# Reading the interface between a minibinder and a DUF6916 protein

The target is a DUF6916 domain-containing protein from Marinomonas mediterranea, possibly a single domain of it.

Target sequence: MQGLPTHEQFKSQINQTFTVKLDDEKPPEEMTLSEVTELKEIGGGFSAYSMVFTTPVKDYYLNQGQWTLENSELNEVSLFIVPGGPSADIFNYNVSISFKTEN

Starting design: RRIIRLGSVGSDVVERAAVELVPPGTVVLHLLVREFTPEVEDEVYDVIGRLMVRIYDEFGPEPQYAVVVHPPEIYPYVRDDPVVRELERQ

A model of the two together, with the target as the first chain:
């Protein structure tokens, strides 16, 4: 597996579309990358940040798990995604990335 | 086995924790918390930092790491997840 895009690369794609690969029985799901938080030190030499992907509210949502997304600039990205629930007409998905900031 | 329950985490706010091994190379730390408000945020992050040191020592630098906090408000959307079920099982 190639390394994930950097925090800066994800920030460059705020408000851009990511397409989620689903099972053969369903069409691909489009999500918007709506938020990327600033980096936060979380102790132990680790840093973390969060992202919010959004869709319109529907009668279904993606279960928590590892999903493969595609974006024209970042190509294929594999992320652990958590359904966070609706806010008005928008459904939120949360992604959290943690990494060691010290070598 | 894909799910590894962790023992006591030394926190009243973080009730339980588990590590999920997600192929091909992601390690996810799951925390079941009583709440995740600004007042407890520092305590939760302190637990995360302590656990990540142990997890990183075990699995090394190669995996992608993620941390998931499960407060009660998201339970309707994650209640059927195998890790959440494992964390709630006693």
């Amino acid at each position: 597996m190639q390394g994930l895009p950097t925090h800066e690369q994800f920030k460059s794609q705020i408000n851009q579309t990511f397409t989620v690969k689903l099972d053969d029985e369903k069409p691909p799901e489009e999500m918007t990358l709506s938020e990327v938080t600033e980096l936060k030190e979380i102790g132990g030499g680790f840093s973390a940040y969060s992202m919010v992907f959004t869709t319109p509210v529907k009668d279904y949502y993606l279960n928590q798990g590892q999903w493969t997304l595609e974006n024209s600039e970042l190509n294929e990205v594999s992320l652990f995604i958590v359904p966070g629930g609706p806010s008005a007409d928008i459904f939120n998905y949360n992604v959290s990335i943690s990494f060691k900031t010290e070598n | 086995r894909r799910i590894i329950r962790l023992g006591s985490v030394g926190s009243d706010v973080v009730e339980r924790a588990a590590v999920e091994l997600v192929p091909p190379g992601t390690v996810v730390l799951h925390l079941l918390v009583r709440e995740f408000t600004p007042e407890v945020e520092d305590e939760v992050y302190d637990v995360i930092g302590r656990l990540m040191v142990r997890i990183y020592d075990e699995f090394g630098p190669e995996p992608q790491y993620a941390v998931v906090v499960h407060p009660p408000e998201i339970y309707p959307y994650v209640r059927d997840d195998p890790v959440v079920r494992e964390l709630e099982r006693q």

The 90-residue binder lays its sheet against target F80 and Q66, and its fourth strand pairs with the target backbone at S98. Its first helix runs along target K40, I42, G44 and F46, while its second rests Y77 on the target stretch from P83 to P86. Both chains have a Q64, so watch which is meant.

All structures and binding effects here are computed predictions, not measurements. Each variant is made from the best design so far and compared with it.

## The first helix and the sheet

The first variant, Y to L at position 45, is about as good a predicted binder as the start. On the first helix, tyrosine lies against target K40 and I42, whereas the shorter leucine reaches only K40. The ring seems dispensable, but the edit is not kept.

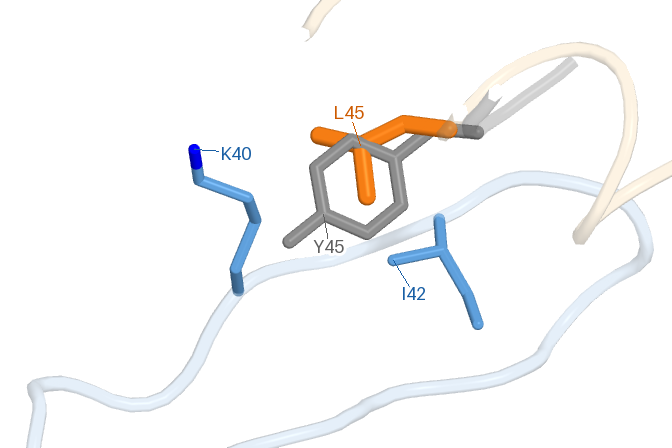
Y to L at position 45 beside target K40 and I42, with the old side chain gray, the new one orange and target residues blue, as in every close-up. Only one of the repeated predictions is pictured each time, with dashes for its possible hydrogen bonds; some don't hold up in repeat predictions, and the text doesn't count them.

Changing A to S at position 66 leaves predicted binding about level. In the fourth strand, alanine grazes target F80 and S96, and serine adds a hydrogen bond to the S96 backbone. That bond brings no evident gain, so the start stands.

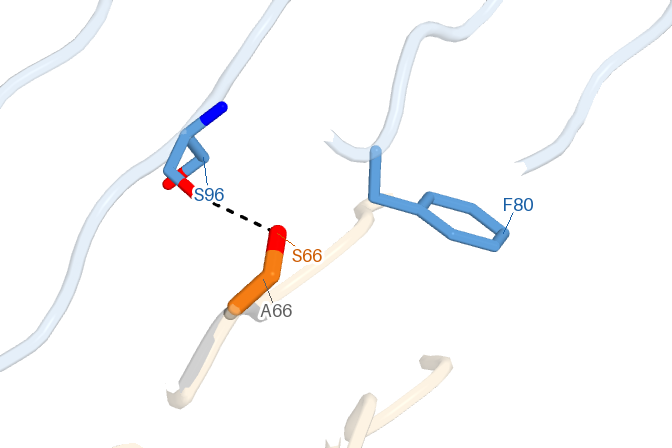
A to S at position 66, with target F80 and S96.

With H to N at position 30, the design is neither a better nor a poorer predicted binder. This third-strand residue gives up its packing on target F80 and only brushes target Q64, which loses its contact with binder V78 and its hydrogen bond to binder D81. Other sheet residues may cover F80 well enough. Histidine stays.

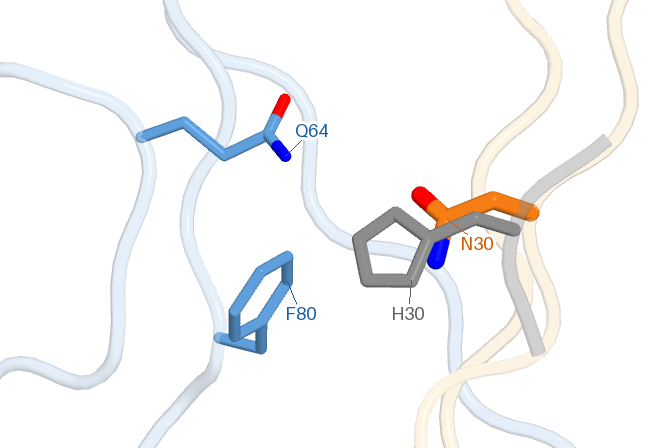
H to N at position 30, with target Q64 and F80.

E to L at position 41 also gives a comparable predicted binder and is not kept. The first helix loses a salt bridge to target K40, and leucine finds no lasting partner, though binder I48 now meets target I42. This particular charge pair appears to matter little.

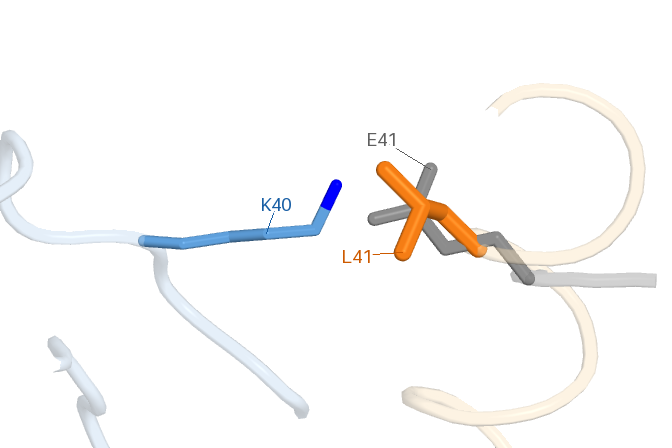
E to L at position 41, with target K40.

## The second helix and the rim of the interface

One variant combines H to L at position 70, P to R at 76, Y to I at 77 and V to Q at 78. It is a poorer predicted binder and is dropped. Binder Y77 spreads over target Y61, P83 through P86, and F91, but isoleucine retains only Y61 and G84. Binder Q78 adds hydrogen bonds to target Q64 as binder D81 loses its own, while L70 and R76 make little contact. Losing the broad ring is a plausible cause, though no edit is isolated.

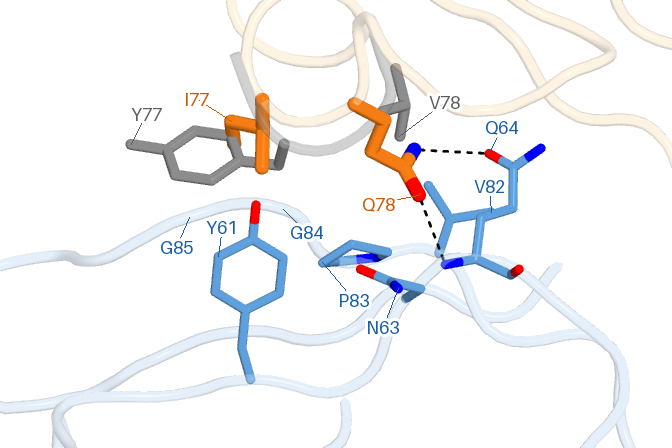
Y to I at position 77 and V to Q at 78, with target Y61, Q64, P83 and G84 among the residues drawn.

A poorer predicted binder results from E to V at position 20, so glutamate stays. It only skims target F80 from the second strand, valine makes no lasting contact, and binder H70 gains a hydrogen bond to target Q64. These contacts do not explain the decline.

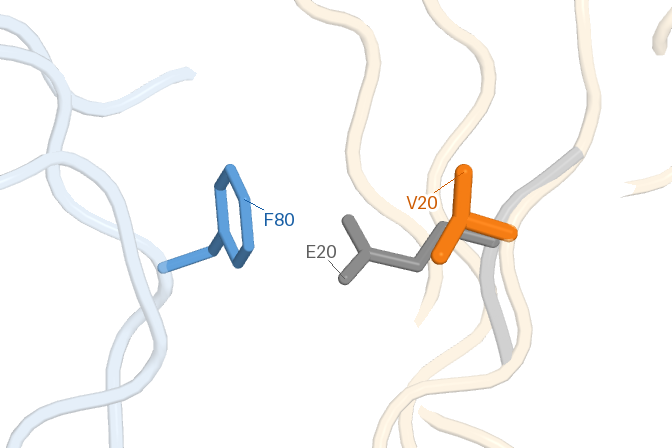
E to V at position 20, with target F80.

D to N at position 81 makes a poorer predicted binder and is discarded. This loop residue still hydrogen-bonds to target Q64 but no longer nestles against it. The lost packing or lost negative charge could be responsible, although Q64 itself is uncharged.

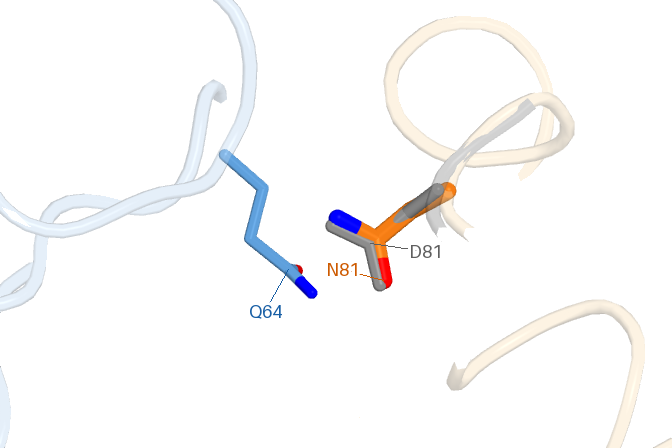
D to N at position 81, with target Q64.

## Around target F46 and the paired strands

Next come V to A at position 33, V to P at 53, A to S at 66 and V to T at 67. Together they make a better predicted binder, and all are carried forward. On the first helix, valine 53 touches only target G44, while proline's compact ring also meets F46. Binder T67 keeps its backbone bond to target S96 and adds a hydrogen bond to S98, a partner suited to its hydroxyl. Binder S66 again bonds to the S96 backbone, and position 33 has no lasting target contact. Serine alone made no difference, but the credit cannot be divided further.

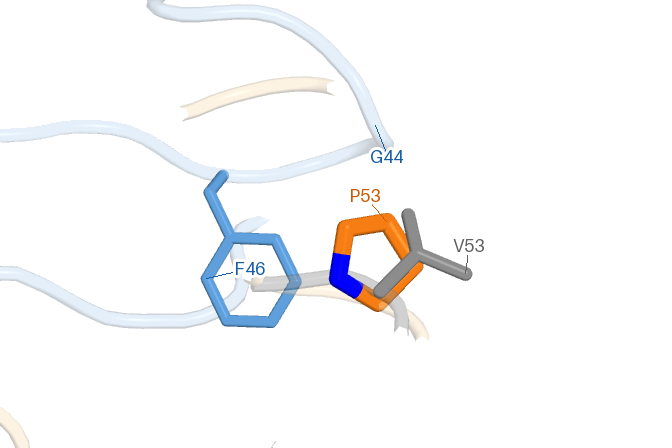
V to P at position 53, with target G44 and F46.

Pairing M to R at position 52 with S to I at 66 yields a far poorer predicted binder, and neither is kept. Arginine preserves methionine's contact with target F46 and adds hydrogen bonds to S98. Isoleucine trades serine's bond to target S96 for packing on F80, and binder T26 loses its bond to target Q66. Burying a charge or crowding the strand pairing might outweigh the new contacts.

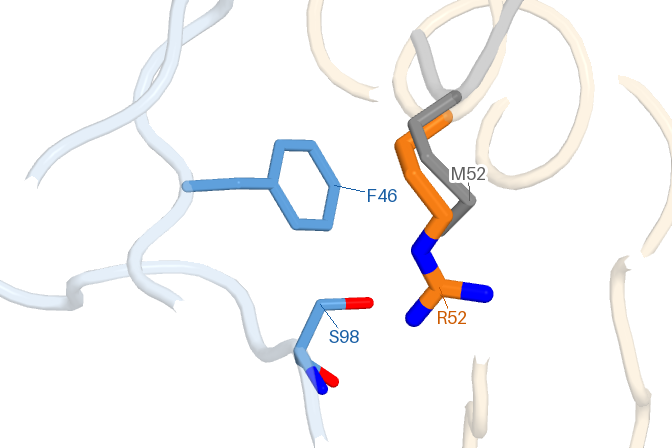
M to R at position 52, with target F46 and S98.

I to M at position 48 with Q to K at 64 is much the same as a predicted binder, so neither edit is adopted. Methionine loosens the first helix's contact with target I42, and binder T26 loses its bond to target Q66. Lysine, like glutamine, rests against target L4, perhaps because both offer a hydrocarbon stem.

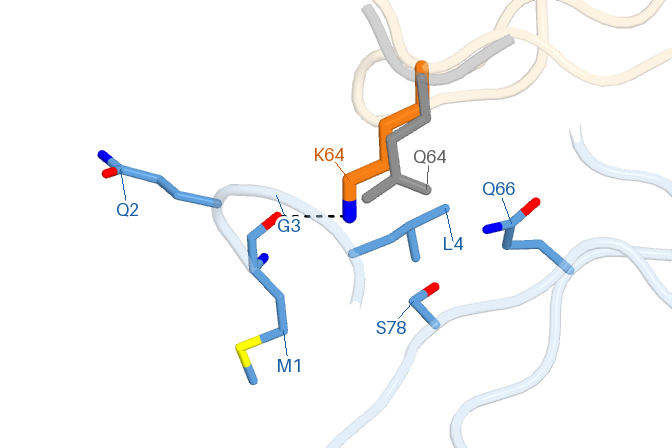
Q to K at binder position 64, with target L4, Q66 and S78 among the residues drawn.

The variant with V to T at position 40, Y to L at 45, I to R at 48 and E to D at 73 is a much poorer predicted binder and is set aside. Binder L45 still meets target K40 and I42. Binder R48 leaves I42 to hydrogen-bond with target S96 and S98, binder M52 gains contact with S98, and binder T67 now pairs backbone to backbone with S96. Positions 40 and 73 have no lasting target contact before or after. Nothing here clearly accounts for the drop, which might arise within the binder's own fold.

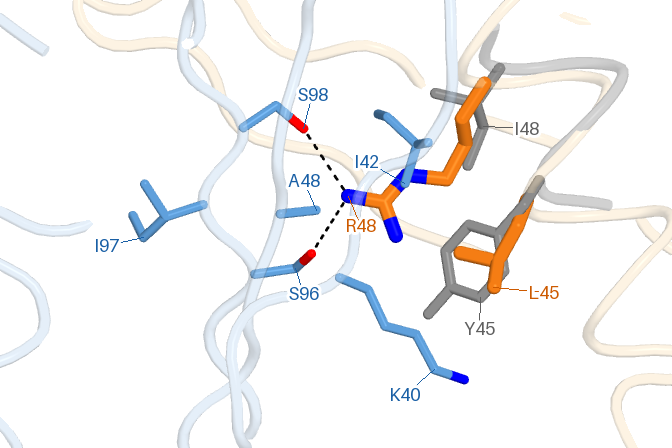
Y to L at position 45 and I to R at 48, with target K40, I42, S96 and S98 among the residues drawn.

## Target Q64 and the fourth strand

H to Y at position 70 plus D to E at 81 produces a better predicted binder, which becomes the best design so far. Histidine, in the fourth strand, only grazes target Q64, whereas the longer tyrosine lies against it and hydrogen-bonds to it. Binder E81 keeps the charge and packing of aspartate without its hydrogen bond, and binder V78 lets go of target Q64. Tyrosine's reach may help, but the edits are not separated.

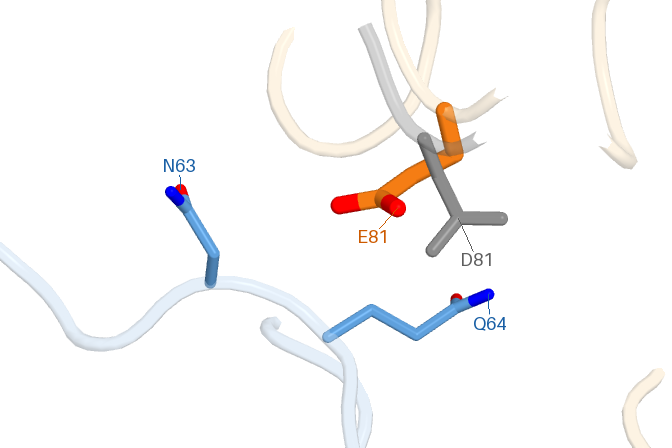
D to E at position 81, with target N63 and Q64.

With Y to V at position 65 and Y to W at 70, the design is a poorer predicted binder, so both tyrosines stay. Valine keeps the backbone pairing with target S98 and packs there too. Tryptophan still covers target Q64 but loses the hydrogen bond. The first helix gains some packing, while binder Q64 loses its bond to target Q66, and binder S66 and T67 lose theirs to target S96. Weaker polar anchoring may be the cost.

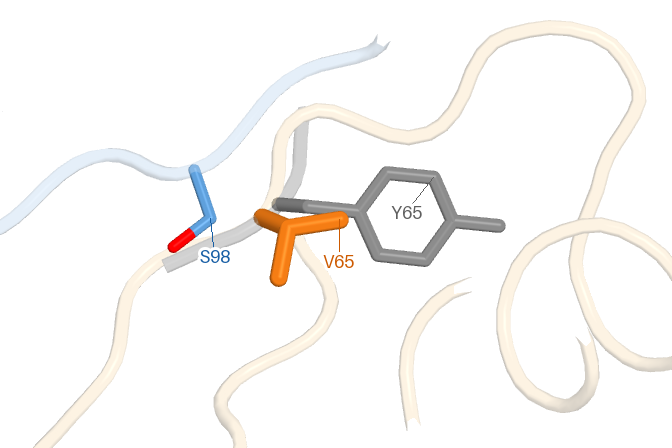
Y to V at position 65, with target S98.

Combining P to S at position 61, E to D at 62, V to F at 68 and E to D at 81 gives a poorer predicted binder that is not pursued. Loop residues 61 and 62 shift from target Q2 toward M1. Phenylalanine extends valine's contact with target F80 and V82 to N94, V95 and S96, and binder D81 regains its bond to target Q64. However, binder D42 loses a salt bridge to target K40, and binder Q64 its bond to target Q66. The larger ring might push the partners out of position, though any of the edits could contribute.

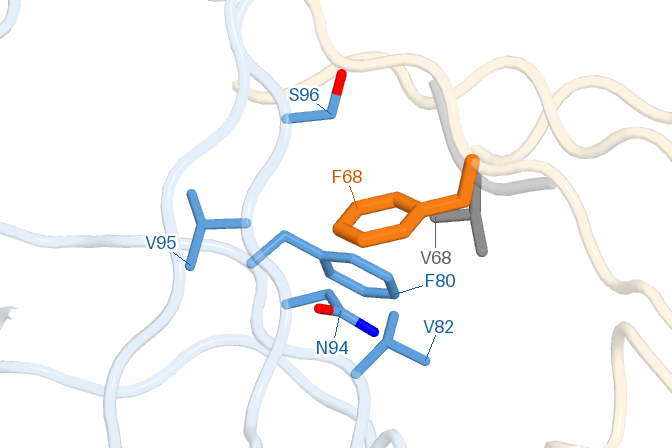
V to F at position 68, with target F80, V82, N94, V95 and S96.

Y to M at position 65 is an equally good predicted binder, near enough, and is not retained. Methionine preserves the backbone pairing with target S98 and adds packing, while the bonds from binder Q64 to target Q66 and binder T67 to target S96 disappear. Valine here showed the same changes, which hints, without proving it, that tryptophan at 70 caused that variant's decline.

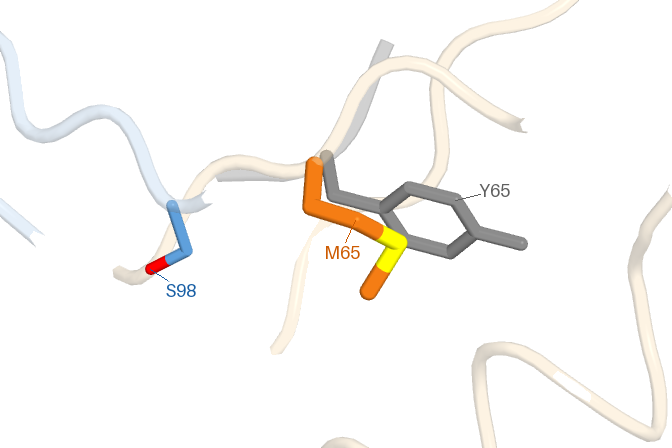
Y to M at position 65, with target S98.

## The target-facing side of the first helix

On its own, I to R at position 48 makes a better predicted binder and is carried forward. Isoleucine by now only brushes target I42, while arginine's long, polar side chain reaches the hydroxyl-bearing target residues S96 and S98 and hydrogen-bonds to both. Binder M52 gains contact with S98, and binder T67 pairs backbone to backbone with S96, replacing the earlier bonds from S66 and T67. The earlier decline with R48 therefore probably reflects its companion edits or the different background.

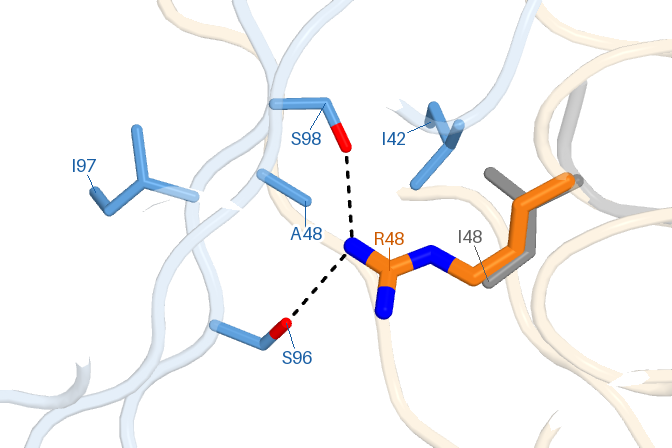
I to R at position 48, with target I42, A48, S96, I97 and S98.

P to Q at position 53 leaves a far poorer predicted binder, and proline stays. Its ring sits snugly against target G44 and F46, which glutamine hardly reaches. With valine also contacting G44, this spot seems to suit a compact, nonpolar side chain.

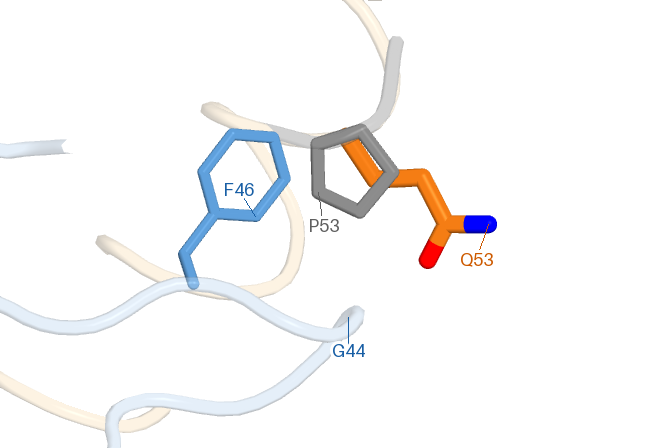
P to Q at position 53, with target G44 and F46.

## What this target asks of a binder

The best design overall is a far better predicted binder than the start, with a confidently modelled interface. It carries A33, R48, P53, S66, T67, Y70 and E81.

Final design: RRIIRLGSVGSDVVERAAVELVPPGTVVLHLLAREFTPEVEDEVYDVRGRLMPRIYDEFGPEPQYSTVVYPPEIYPYVRDEPVVRELERQ

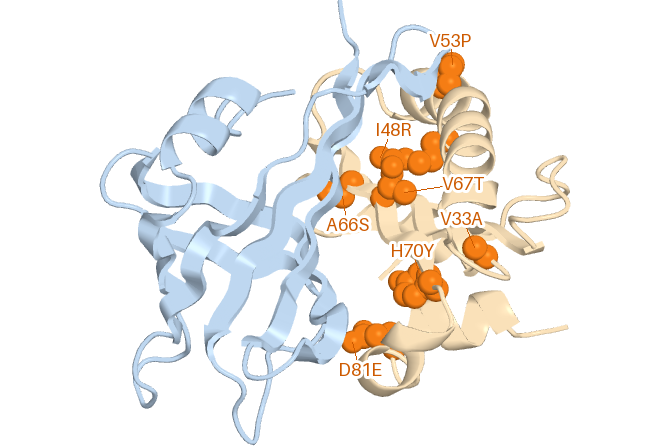
The final complex, with the target pale blue, the binder pale orange and side chains that differ from the start as orange spheres.

The predictions favor a binder strand paired with target S96 and S98 through positions 65 and 67, with arginine at 48 bonding to both serines. They favor proline at 53 against target G44 and F46, flanked by binder M52 and Y56, and a cover of binder V22, V28, H30 and V68 over target F80. Evidence from combined edits also supports a broad ring at 77 over the target's P83 to P86 stretch, and tyrosine at 70 with an acidic residue at 81 beside target Q64. Positions 30, 41, 45 and 65 tolerate the single edits tried.

The predictions argue against glutamine at 53, asparagine at 81 and valine at 20. Arginine at 52, isoleucine at 66, phenylalanine at 68 and tryptophan at 70 also warrant caution, though each is tried only alongside other edits. Extra contacts alone do not reliably make a better predicted binder.